Student: The target is an HNH endonuclease signature motif containing protein from Actinomycetes.

Target sequence: MDIGRKTRSFPAGIRRILVARDRGCAFPGCARPPRHCDGHHIHHWAEGGRTSVDNAVLLCRHHHTL

Starting minibinder: SESDEKFYNSPAMKMLKKLNRILNKSLLAIFNGGKPSKEAVEKVTDKTIKKAEKLVKKAKFSKSQRMEAKALAKTVKNAKRLLEELIARNQ

Folding the sequences together gives this model.
Amino acid sequence: MDIGRKTRSFPAGIRRILVARDRGCAFPGCARPPRHCDGHHIHHWAEGGRTSVDNAVLLCRHHHTL
Amino acid sequence: SESDEKFYNSPAMKMLKKLNRILNKSLLAIFNGGKPSKEAVEKVTDKTIKKAEKLVKKAKFSKSQRMEAKALAKTVKNAKRLLEELIARNQ
């Protein structure tokens, strides 16, 4: 699913895919489970990044701010 | 910013984004009811992923950029693993 730039937040359909793919925080060595993680734009939203599975990684709150 | 644009357009990130797009397009299709296909996993081999990881290792990235690139590389590997699992289950 790719909703372009409709929303900055990742809708449930995209999140379901990220959870199945990443199984938790994608930061190397991190073990935080999906409930502590949010979608992170690889190309940042503020810079024109799309809200899509191919532009997202699942990251915990600590690593999401990198 | 100019530094962020250089990062996202670097050879390492271009390659990782390409591999990620190929795999996740197939995952998205499956999650929307389509049939799994071997095409994506045939295009994105373990060798090409290793090549992308080598580009990350050689790149002149900041600490945060390097960690973001490594997270993307991990997600590419996870996408391939999940896609392979879904292909196997559909047979």

Tutor: The structures and changes in binding discussed here are all computed, not measured.

Student: Would changing the binder's phenylalanine 31 to tryptophan make a stronger or weaker candidate?

Tutor: Weaker, the prediction suggests. Phe31, in the second helix, rests against the target's Arg16, Ile17 and Ala20. Tryptophan yields no reliable pose, perhaps because its larger ring fits poorly there.

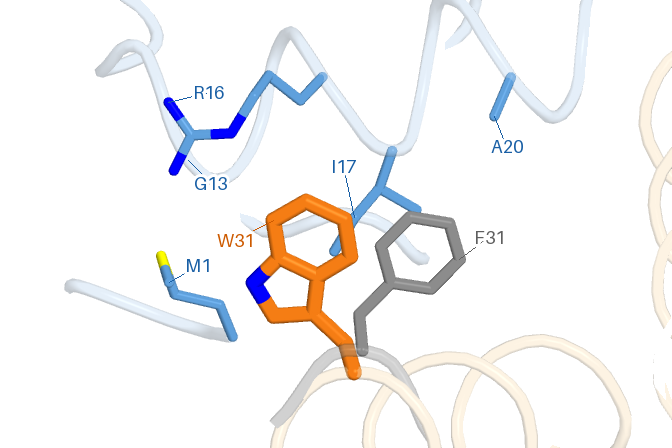
Phenylalanine 31 to tryptophan near target Arg16, Ile17 and Ala20, with the old side chain gray, the new orange and the target blue. In every panel, a dashed line is a polar contact in that particular model; only those that persist from model to model count as bonds in the text.

Student: Is leucine 28 to glutamate better, worse or a tie?

Tutor: Better, as modelled, so we keep it. Leucine only touches the target's Met1. Glutamate retains that contact, hydrogen-bonds to Met1's backbone and reaches target Val53. Those additions probably outweigh binder Lys74 losing its bond to the target's Cys25 backbone.

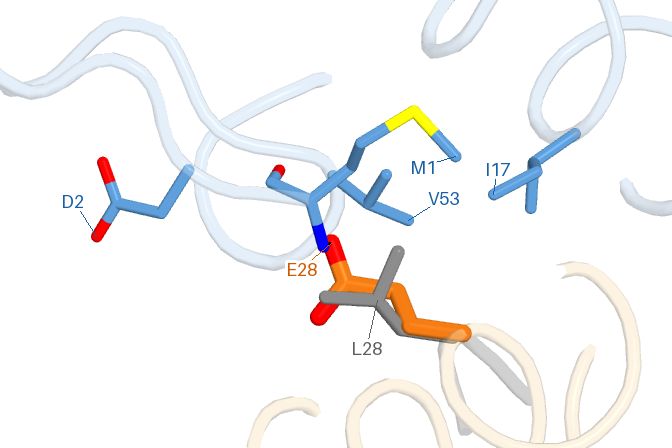
Leucine 28 to glutamate near target Met1 and Val53.

Student: Is asparagine 20 to leucine an improvement or a regression from the best design so far?

Tutor: A large predicted regression. Asn20, also in the second helix, hydrogen-bonds to the backbone of target Asp54. Leucine's side chain cannot, which may be why no dependable pose emerges.

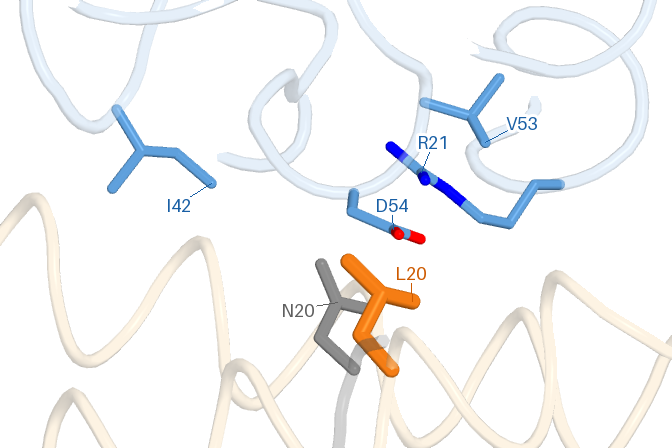
Asparagine 20 to leucine near target Val53 and Asp54.

Student: How is binding affected by asparagine 20 to glycine with asparagine 78 to aspartate?

Tutor: Very negatively in the prediction, which leaves the pose uncertain. Glycine gives up the bond to target Asp54. Asn78, in the fifth helix, lies against target Arg21, and aspartate there brings negative charge near target Asp22. Either change could be responsible.

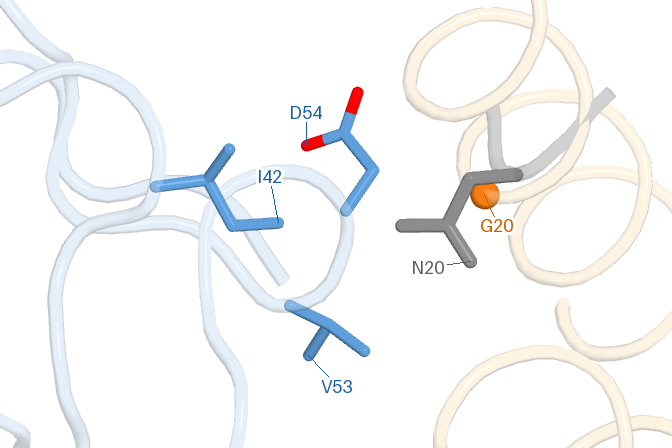
Asparagine 20 to glycine near target Asp54, overlaid on the earlier pose.

Student: What does tyrosine 8 to glutamine do to affinity?

Tutor: It raises predicted affinity, and is carried forward. In the first helix, glutamine preserves tyrosine's bond to the target's Ile42 backbone and its contact with His43, but drops the bond to His44. Binder Glu68 now bonds to target His40 and His44, and binder Asn78 to target Asp22, so the benefit may be indirect.

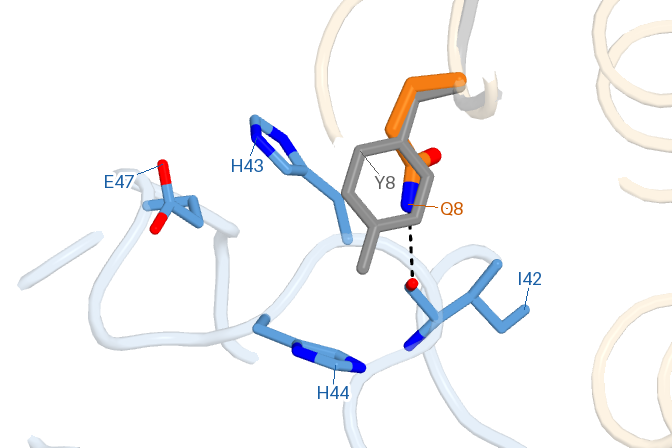
Tyrosine 8 to glutamine near target Ile42, His43 and His44.

Student: Does threonine 75 to valine improve binding?

Tutor: No, predicted binding is much worse. Valine still sits against the target's Arg21 and Val57, but lacks the hydroxyl that bonds to Asp22. Binder Asn78 also lets go of Asp22, and Glu68 of the target histidines. The combined losses may explain the drop.

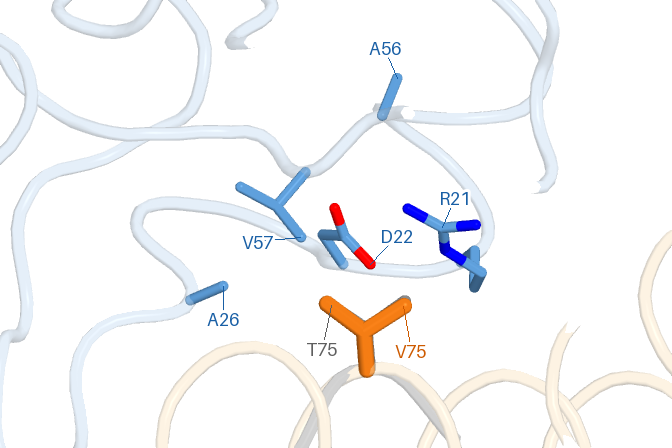
Threonine 75 to valine near target Arg21, Asp22 and Val57.

Student: Is the design with glutamine 8 to glycine stronger or weaker?

Tutor: Much weaker, it seems from the model. Glycine keeps no lasting contact with target Ile42 or His43, and it tends to loosen helices. Binder Glu68 and Thr75 lose their hydrogen bonds to the target too.

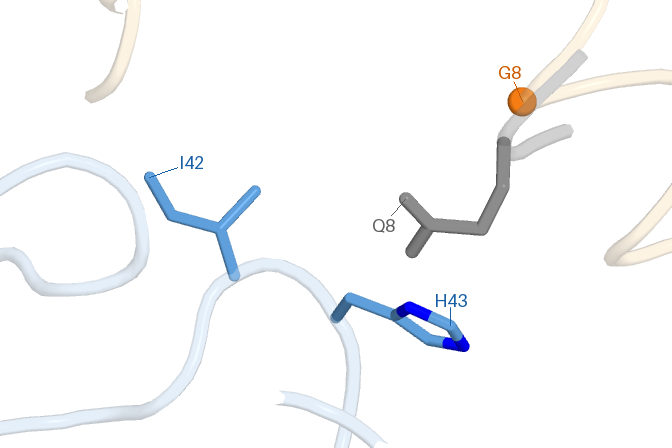
Glutamine 8 to glycine near target Ile42 and His43.

Student: Better, worse or a tie for threonine 75 to phenylalanine with arginine 81 to tyrosine?

Tutor: Far worse by prediction, with no trustworthy pose. Replacing Arg81 removes a positive charge near target Arg23, which sounds helpful, but a ring at 75 probably crowds target Arg21 and Val57. The effects cannot be separated.

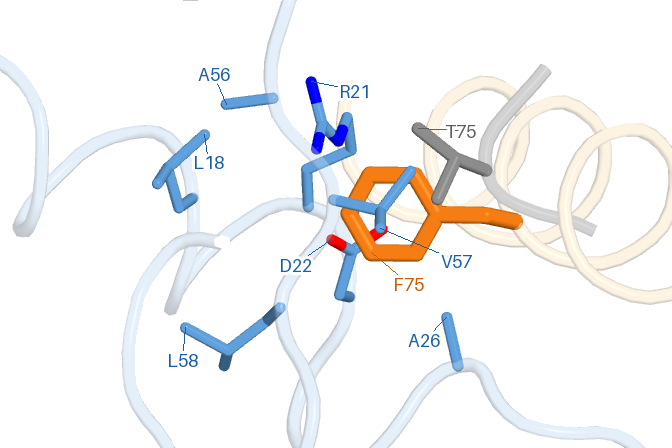
Threonine 75 to phenylalanine near target Arg21 and Val57, overlaid on the earlier pose.

Student: Is alanine 79 to tryptophan a step forward or back?

Tutor: A long step back, as computed. Ala79 sits directly against target Arg21. With tryptophan no convincing pose forms, suggesting little room for more than a methyl group.

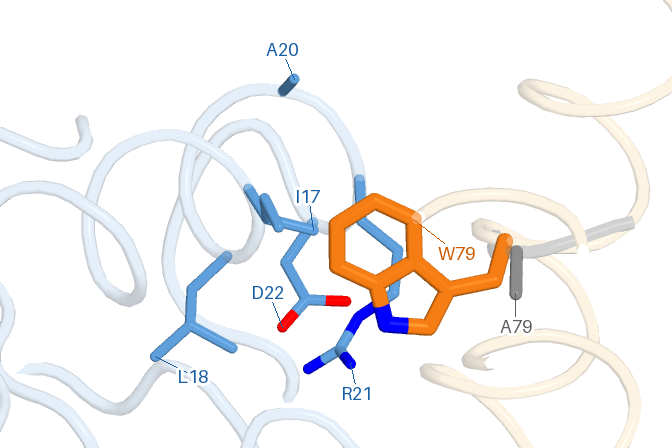
Alanine 79 to tryptophan near target Arg21, overlaid on the earlier pose.

Student: How does alanine 79 to glutamate affect binding?

Tutor: Very badly, in the model. Glutamate could in principle pair with target Arg21, yet the pose is again unresolved. Size plausibly matters more than charge here.

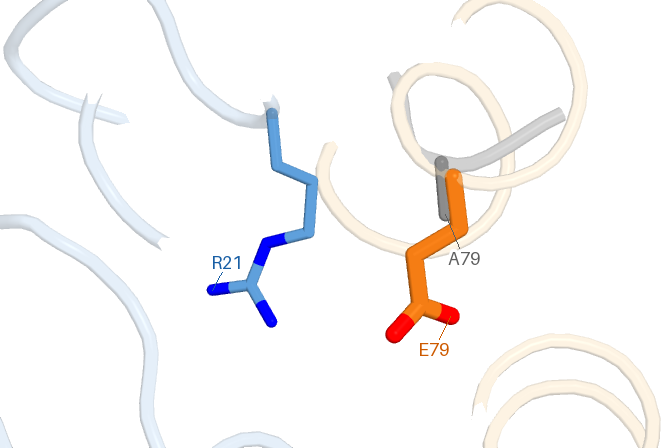
Alanine 79 to glutamate near target Arg21.

Student: What happens to affinity with glutamate 28 to proline?

Tutor: It is predicted to fall sharply. Proline touches the target's Met1, Ile17 and Val53, but the bond to Met1's backbone goes, as does binder Asn78's bond to target Asp22. Proline may also strain the helix.

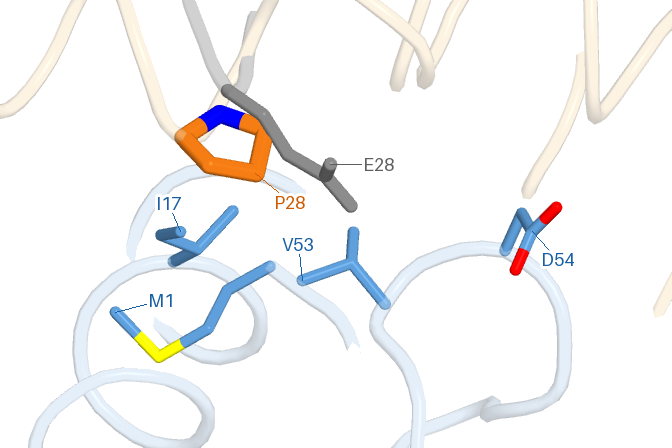
Glutamate 28 to proline near target Met1, Ile17 and Val53.

Student: Do the binder changes arginine 21 to leucine and phenylalanine 31 to tyrosine improve binding?

Tutor: No, they are expected to worsen it. Leucine leans on target Asp54, which arginine only grazes in the best design so far, but offers no complementary charge. Tyrosine keeps target Ile17 and loses Ala20. Binder Glu68 also parts from target His44, and Asn78 from Asp22. Neither change can be blamed alone.

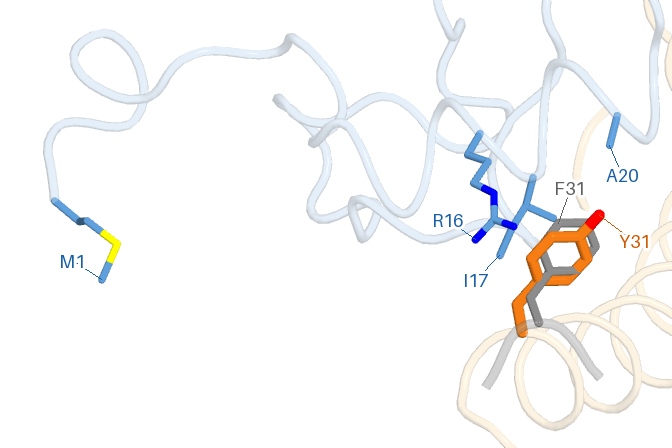
Phenylalanine 31 to tyrosine near target Ile17 and Ala20.

Student: Would threonine 75 to tyrosine with asparagine 78 to tyrosine be stronger or weaker?

Tutor: Apparently far weaker, with no credible computed pose. The original residues nestle against target Arg21 and hydrogen-bond to Asp22. Tyrosines can donate hydrogen bonds too, but are probably too bulky for this spot.

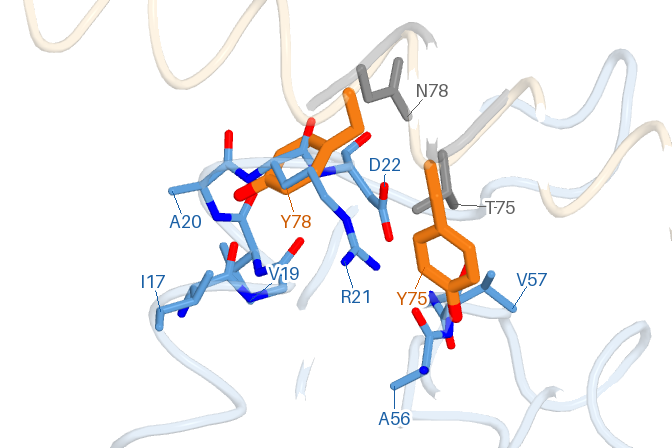
Threonine 75 and asparagine 78 to tyrosine near target Arg21 and Asp22, overlaid on the earlier pose.

Student: How would you rate glutamate 28 to tyrosine: better, worse or tied?

Tutor: Worse, according to the prediction. The binder adopts a different pose, where tyrosine merely brushes target Phe27 and Pro28. The ring apparently cannot replace glutamate's hold on target Met1 and Val53.

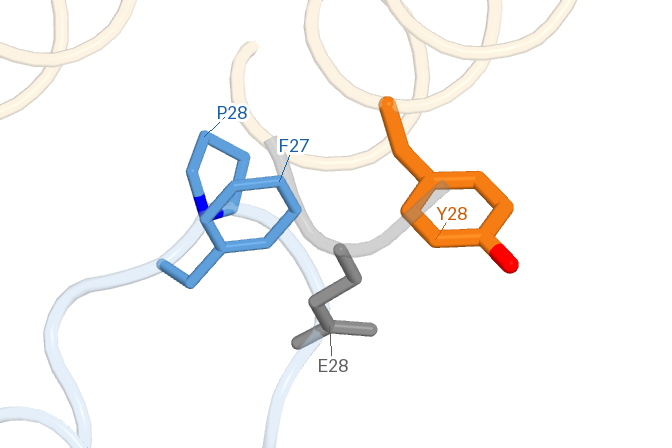
Glutamate 28 to tyrosine near target Phe27 and Pro28, with the old binder overlaid on the new pose.

Student: Is phenylalanine 31 to methionine an improvement or a regression?

Tutor: A large regression, as modelled. Methionine touches target Ile17 but not Ala20, and binder Asn78 loses its bond to target Asp22. A flexible chain may cover this patch less well than a flat ring, though the contacts alone hardly explain so large a drop.

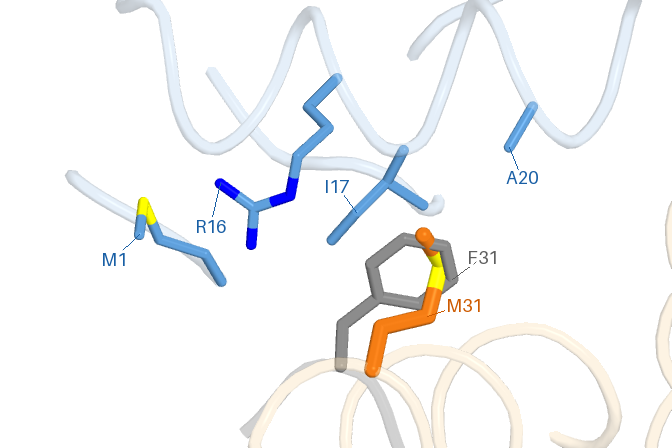
Phenylalanine 31 to methionine near target Ile17 and Ala20.

Student: How is binding affected by alanine 71 to isoleucine with threonine 75 to valine?

Tutor: Positively, in the prediction, and both are kept. Position 71 trades the target's Ala26 for Val57, which Val75 also touches. Since valine alone fares much worse, isoleucine makes the difference in this pairing, perhaps by completing a hydrophobic cluster. Isoleucine alone is untested.

Val75 cannot hydrogen-bond to target Asp22, but this time binder Asn78 still does. Binder Asp4 gains a bond to target His43, and Glu68 settles against target Ile42. Glu68's histidine bonds and Gln8's bond to Ile42 disappear, so those seem dispensable.

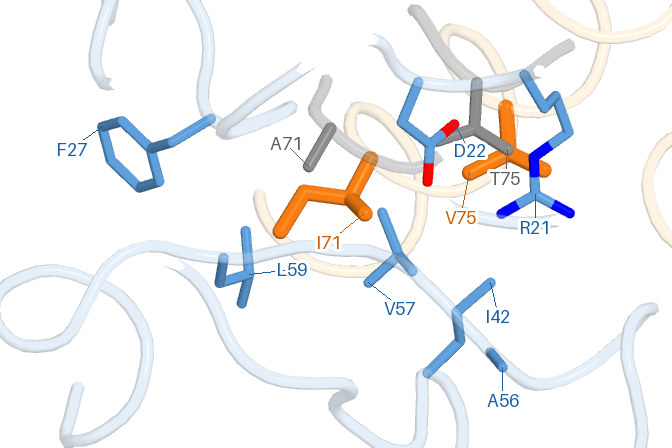
Alanine 71 to isoleucine and threonine 75 to valine near target Arg21, Asp22 and Val57.

Student: What do phenylalanine 31 to arginine and methionine 67 to arginine do to affinity?

Tutor: They leave predicted affinity about the same, so neither is adopted. Arg31 keeps target Ile17 and exchanges Arg16 and Ala20 for Gly13. Arg67 keeps target Phe27, loses Pro28 and bonds to the His63 backbone, while binder Glu28 slips off target Val53. Gains and losses may cancel.

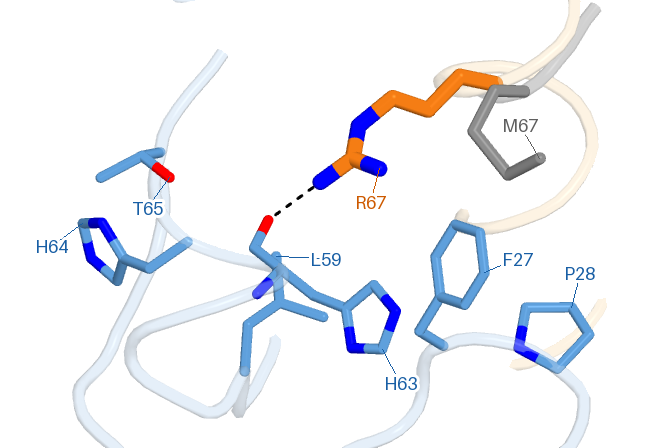
Methionine 67 to arginine near target Phe27, Pro28 and His63.

Student: Which design is best overall?

Tutor: The one carrying tyrosine 8 to glutamine, leucine 28 to glutamate, alanine 71 to isoleucine and threonine 75 to valine. It is predicted to bind far better than the start, with a confidently modelled interface.

Final sequence: SESDEKFQNSPAMKMLKKLNRILNKSLEAIFNGGKPSKEAVEKVTDKTIKKAEKLVKKAKFSKSQRMEAKILAKVVKNAKRLLEELIARNQ

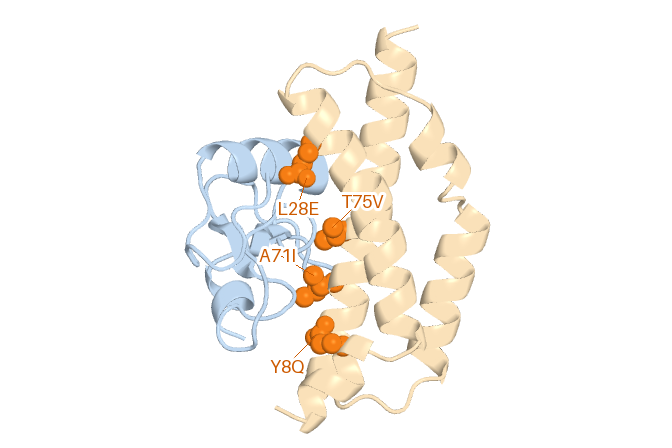
The final complex, with the target pale blue, the binder pale orange and the changed side chains as orange spheres.

Student: What does this target want from a binder?

Tutor: The predictions favor close packing around the target's Arg21, from binder Leu27, Val75, Asn78, Leu82 and a small Ala79. They favor hydrophobic Ile71 and Val75 together against target Val57, and phenylalanine at 31 over target Ile17 and Ala20.

The favored polar partners are binder Asn20 for the target's Asp54 backbone, Glu28 for the Met1 backbone, Asn24 for Arg21 and Asn78 for Asp22, with Gln8 resting on His43. Salt bridges join binder Arg21 to target Asp54 and binder Glu85 to target Arg23.

The predictions argue against large side chains at 79, rings at 75 (tried only alongside other changes), Val75 without Ile71, glycine at 8, proline or tyrosine at 28, tryptophan or methionine at 31, and giving up Asn20.